Designing a minibinder against a CopG family regulator

The target is a CopG family transcriptional regulator from Halobacteria: MPQTAFETVETMLTSVQSEVDDPELRFKLRTSRQLLRLLKEQKEAGREALAETDLDDSTRENLEQLGYLE

The starting minibinder is: MSFEERLKDVAESSKSPVIKKAAKEALKLYKKYEKKEKKGKLSDDDKLDLKIVRLAAALIIAAAADENGDDEVYEEALDFADEIMEELA

The predicted pose of the binder on its target:
Amino acid sequence: MPQTAFETVETMLTSVQSEVDDPELRFKLRTSRQLLRLLKEQKEAGREALAETDLDDSTRENLEQLGYLE
Amino acid sequence: MSFEERLKDVAESSKSPVIKKAAKEALKLYKKYEKKEKKGKLSDDDKLDLKIVRLAAALIIAAAADENGDDEVYEEALDFADEIMEELA
């Protein structure tokens, strides 16, 4: 799998953090890395959950009509 | 000076090899997504990725500004990073 923008940017920010002593900037770097990791996990979890349902077209349409899928 | 111009300046002139390398990589990614945007090929995932690249660029610019004692650029870069984080959250 090609490296994602999340992984590339996280590595980049980790390197920058190693060069920074300023507490406010270090905090923002840490917070940003945590946010990126969370967003990546949410994206991957959503993609995996949908792939695992194995829904046919009829079932998907019924779930959408009932409001379970939008 | 534009955000891209500030990033280029960091990539060329930062005293830190680590910050300089990070700026070069962020600029490369930014231009990749900018090309996709101009061709109308920027997917929803690409739009998220571009925001992430802009966040990284803002923090890299802030690091370089801190290195140089450029308080105004530092604060502007951190404000921009905060705005992006709010959009992502």

Every structure and binding effect described here is predicted, and none has been measured.

Which way does binding move with the binder mutations I19→L + I52→H + L59→R + L88→Q? Predicted binding deteriorates sharply. Originally, binder I52 rests against target F6, V9 and L36, L59 against target L13 and L29, and L88 against target L35 and L39. The variant cannot be placed reliably, perhaps because polar or charged side chains are costly to bury against this oily surface. The starting sequence remains the working design.

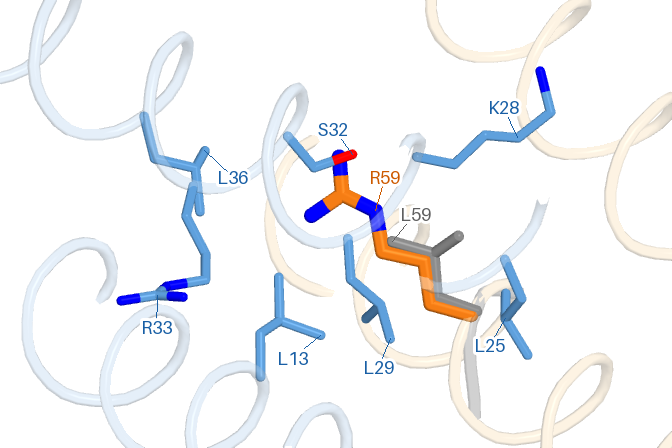
L59→R, overlaid on the earlier pose near target L13 and L29, with the old side chain gray, the new one orange and target residues blue. Only one of the repeated predictions is pictured each time, with dashes for its possible hydrogen bonds; only those that persist from model to model count as bonds in the text.

If E25→M + Y74→N + D82→L is introduced, does binding drop? Yes, it is predicted to drop steeply. Binder E25 only grazes target M12, but Y74 hydrogen-bonds to target D22, and D82 forms a salt bridge with target K28. Removing those polar partners may be the cause, though the variant gives no dependable pose to inspect.

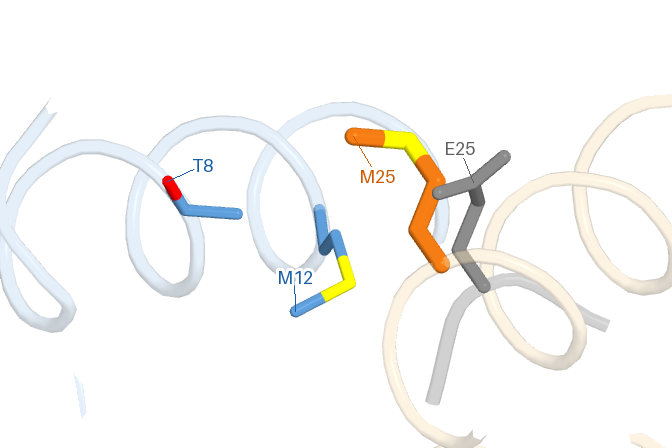
E25→M beside target T8 and M12.

Does A26→L + L59→F + L88→F damage the interface? Yes, modelled binding suffers. Binder positions 26 and 88 keep their partners, while F59 reaches beyond target L13 and L29 to L25, K28 and S32. Contacts shift elsewhere, with binder I19 leaving target E19, so the added bulk may disturb the overall fit.

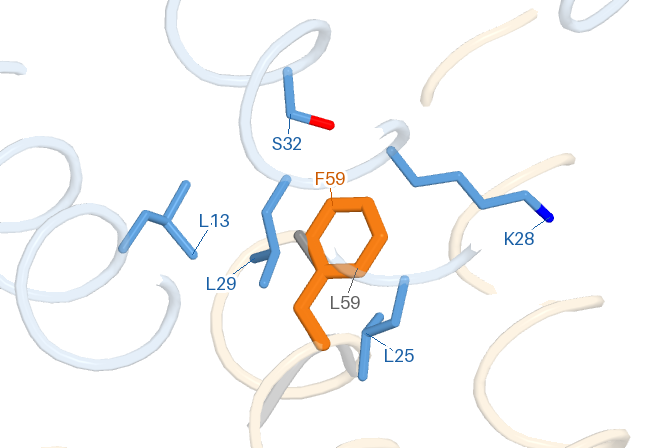
L59→F among target L13, L25, K28, L29 and S32, with the old binder overlaid on the new pose.

Does I52→L + D66→Y + M85→L push affinity up or down? Neither, it seems from the prediction. Tyrosine at binder position 66 replaces a repulsion from target D22 with packing, but L52 loses target V9 and L85 loses target L35. The gain and losses may cancel, and the working design stays unchanged.

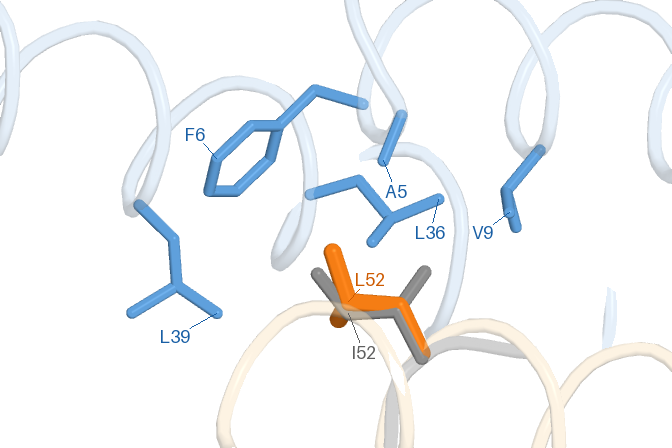
I52→L near target F6, V9 and L36.

Does I19→R + E25→R + L88→K strengthen or weaken binding? It is predicted to weaken it. Binder R25 settles against target M12, but R19 retains little contact with target E19. Binder K88 trades packing against target L35 and L39 for a hydrogen bond to the backbone of target L66, plausibly a poor exchange for hydrophobic contact.

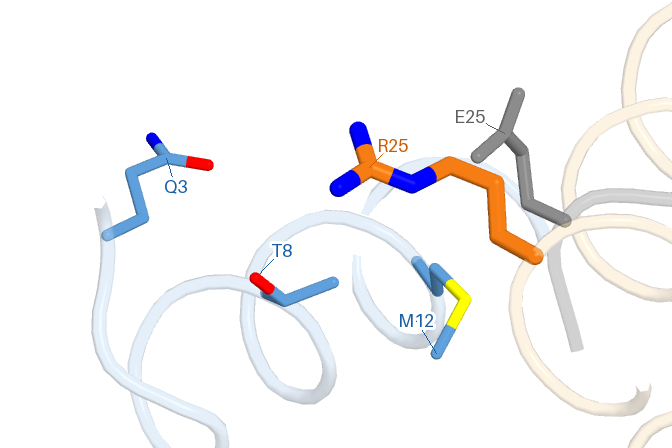
E25→R near target Q3, T8 and M12.

What happens to binding with A22→N + Y74→K + E75→R? Predicted binding increases, and this becomes the working design. Binder N22 fits against target M12 and V16, which alanine hardly reaches. Binder K74 forms a salt bridge with target D22 in place of a hydrogen bond, and R75 turns a repulsion from target E24 into another salt bridge. Matching this acidic patch probably helps, although no mutation is tested alone.

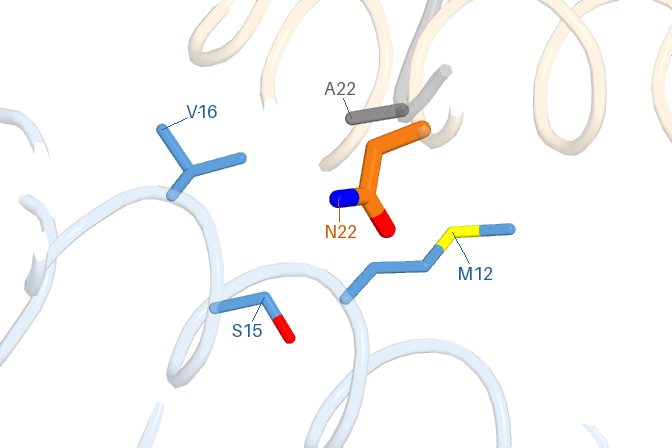
A22→N beside target M12, S15 and V16.

In which direction does N22→H + V53→I + A62→P + R75→I shift binding? Computed binding deteriorates. Binder H22 gains a hydrogen bond to target S15 but leaves V16, while I75 gives up the salt bridge to target E24. Binder P62 meets target L25, yet a proline may strain the binder's third helix, where it sits.

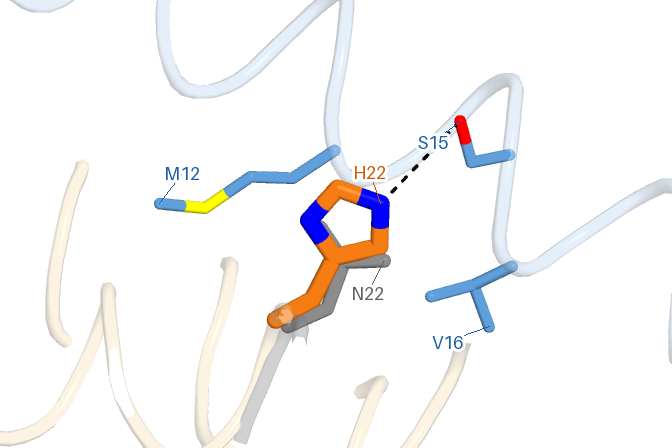
N22→H beside target M12, S15 and V16.

Would binding fall with V53→I + R75→M + D82→Y + L88→Y? Yes, it is expected to fall. The salt bridges from binder R75 and D82 to target E24 and K28 both disappear. Binder Y82 lies against target L66 and G67 instead, and Y88 keeps target L39 but loses L35. The new packing apparently cannot make up for these losses.

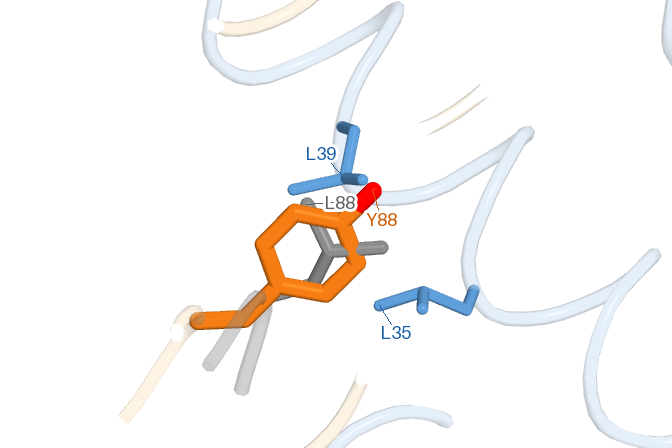
L88→Y near target L35 and L39, with the old binder overlaid on the new pose.

Is the interface harmed by A56→F + R75→N + M85→Y? Yes, predicted binding suffers badly. Binder F56 extends from target V9 to M12 and L13, while A26 loses its contact with target M12, which suggests crowding. The salt bridge to target E24 goes again, and binder Y85 exchanges target K28 and S32 for T31.

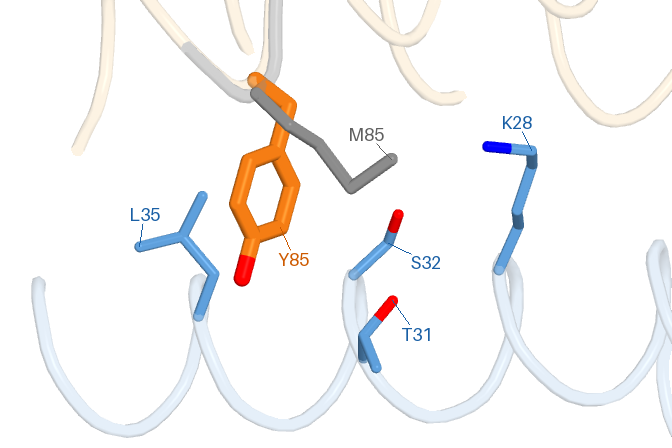
M85→Y among target K28, T31, S32 and L35.

Does affinity go up or down with E25→V + Y33→V + D45→Y + A63→Y? Down, according to the prediction. Binder Y63 gains packing against target E19, V20 and L25, while V33 loses a faint contact with target A5. Binder Y45 still touches target K43 but cannot form aspartate's salt bridge, a possible source of the decline.

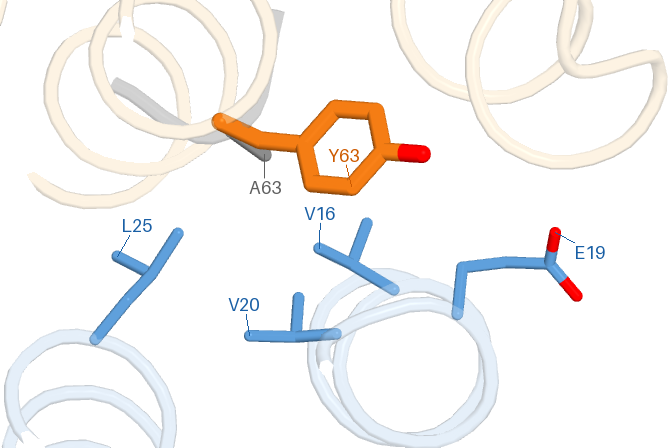
A63→Y near target V16, E19, V20 and L25.

Is binding stronger or weaker with D9→S + D46→E + D66→S? Neither; predicted binding stays about the same. Binder positions 9 and 46 make no lasting target contact before or after. Binder S66 replaces packing and a like-charge encounter with a hydrogen bond to target D22, seemingly an even trade. These mutations are not kept.

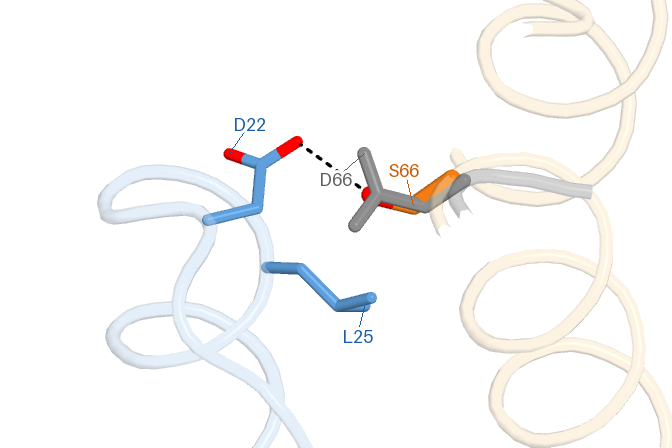
D66→S beside target D22 and L25.

What does D44→A + L48→E + I52→V + A56→G do to binding? Modelled binding increases, and these mutations join the working design. All lie in the binder's third helix. A44 picks up target L66, and E48 adds a salt bridge to target K43 while staying against F6. Binder V52 keeps target F6, V9 and L36 and adds A5, whereas G56 only skims target V9 and L13. Smaller side chains may let this helix sit more comfortably, though the new charge pair could matter too.

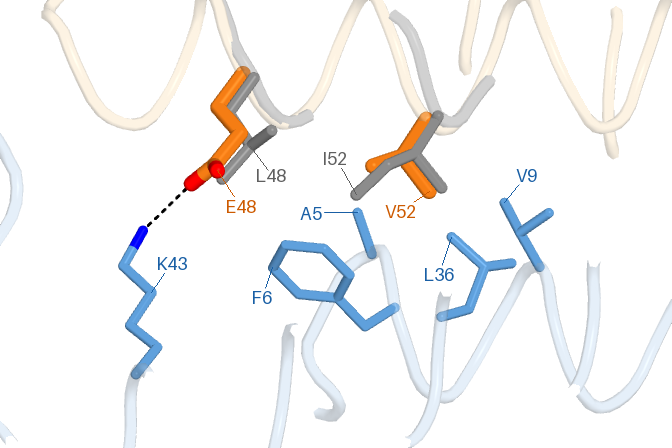
I52→V + L48→E near target A5, F6, V9, L36 and K43.

Which way does A26→I + V53→F + G56→I + K74→Y move binding? Predicted binding deteriorates. Binder F53 gains packing with target A5 and V9, and I56 with target V9, M12 and L13. However, binder V52 loses target A5 and L59 loses target L13, as though the bulk displaces its neighbours. Binder Y74 also swaps the salt bridge to target D22 for a hydrogen bond.

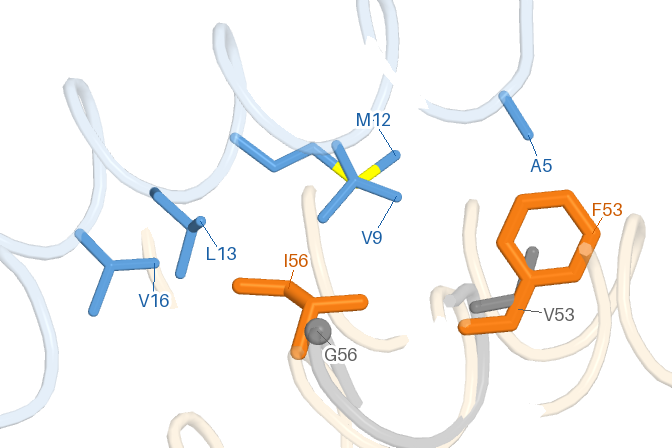
G56→I + V53→F near target A5, V9, M12 and L13.

If M1→S + E25→Q + M85→F is introduced, does binding drop? No, it is predicted to rise, and the variant becomes the working design. Binder position 1 stays off the interface, and Q25 keeps target M12. Binder F85 holds target S32 and L35 and exchanges K28 for T31. A broad nonpolar ring may suit this stretch of target helix, but its effect cannot be separated from the other mutations.

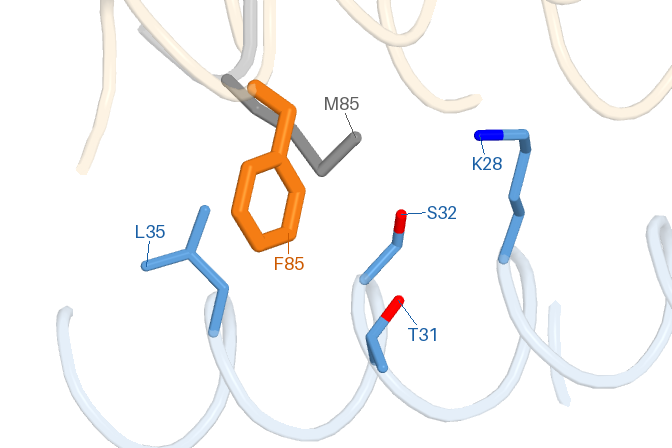
M85→F among target K28, T31, S32 and L35.

Does D45→F + L78→Y + F85→Y hurt the interface? Yes, computed binding suffers. Binder F45 loses its salt bridge to target K43 but spreads over G67, Y68 and L69, while binder D49 takes over the bridge. Binder Y78 adds target E24 and L25, and Y85 hydrogen-bonds to target S32 but leaves T31. With so much gained, the contacts do not readily explain the result.

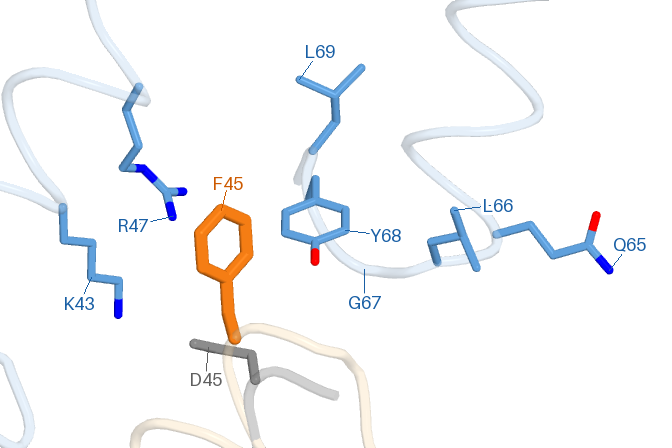
D45→F near target K43, G67, Y68 and L69.

Does I19→R + S43→G + A62→L + F85→M send affinity up or down? Far down, in the prediction. Binder R19 gains a salt bridge with target E19, and L62 meets target L25. Against that, binder M85 loses target T31, N22 loses target V16, V52 loses target A5, and R75 no longer pairs with target E24. Such scattered losses suggest a shift in how the binder sits.

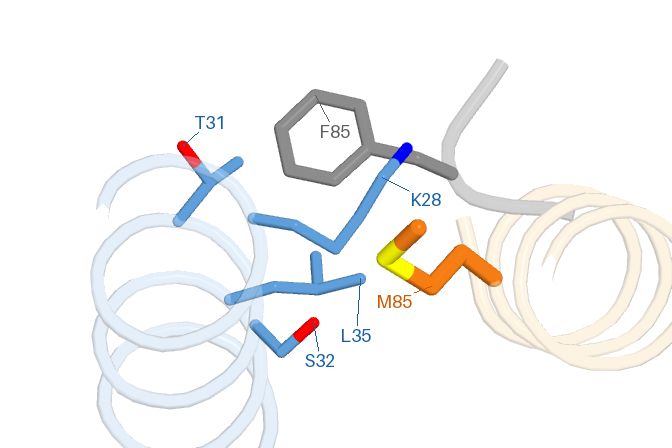
F85→M among target K28, T31, S32 and L35.

Would G56→A + K74→Y + F85→M strengthen or weaken binding? It is predicted to weaken it. Each mutation restores a starting residue. Binder A56 regains target V9, Y74 forfeits the salt bridge to target D22, and M85 trades target T31 for K28. This supports the replaced residues as a group, without showing which matters most.

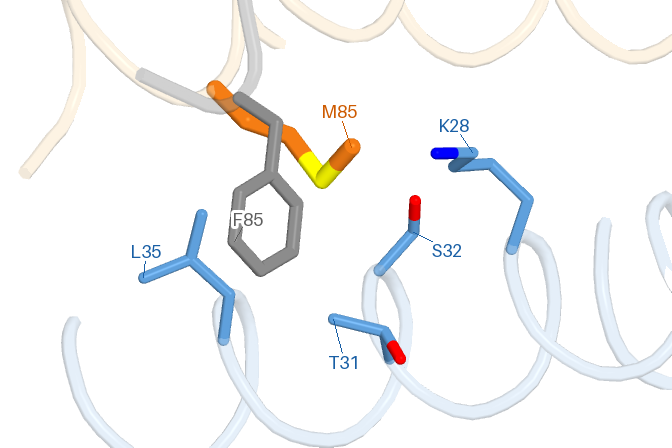
F85→M beside target K28, T31, S32 and L35.

The best design overall carries M1→S + A22→N + E25→Q + D44→A + L48→E + I52→V + A56→G + Y74→K + E75→R + M85→F. It has a confidently modelled interface and is predicted to bind far better than the start. Its sequence is: SSFEERLKDVAESSKSPVIKKNAKQALKLYKKYEKKEKKGKLSADDKEDLKVVRLGAALIIAAAADENGDDEVKREALDFADEIFEELA

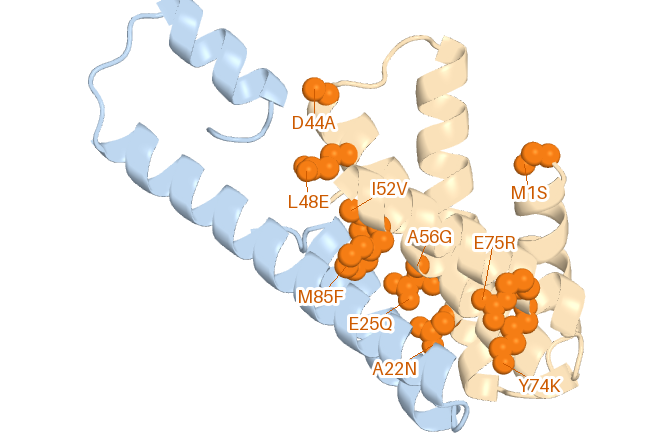
The whole final complex, with the target pale blue, the binder pale orange and side chains that differ from the start as orange spheres.

For this target, the predictions favor a modestly sized hydrophobic centre. Binder V52 covers target A5, F6, V9 and L36, and L59 covers target L13 and L29, with glycine at binder position 56 between them. On the fourth helix, binder F85 lays a nonpolar ring against target T31, S32 and L35, and L88 meets target L39. Along the other flank, binder N22, Q25 and A26 gather around target M12, while binder S16, V18 and I19 engage target E19.

Around that centre, they favor complementary charges: positive binder K74 and R75 for target D22 and E24, and negative binder D82 and D45 for target K28 and K43. Binder E48 touches target F6, but its salt bridge is absent from the final model, so that pairing is less certain.

The predictions argue against giving up those charge pairs, placing polar side chains at binder positions 52 and 59, adding bulk at 53, 56 or 59, putting tyrosine at 85, or replacing L88. Because every trial combines mutations, these are patterns across variants rather than isolated effects. Extra contacts alone are a poor guide, since larger side chains often touch more of the target while predicted binding falls.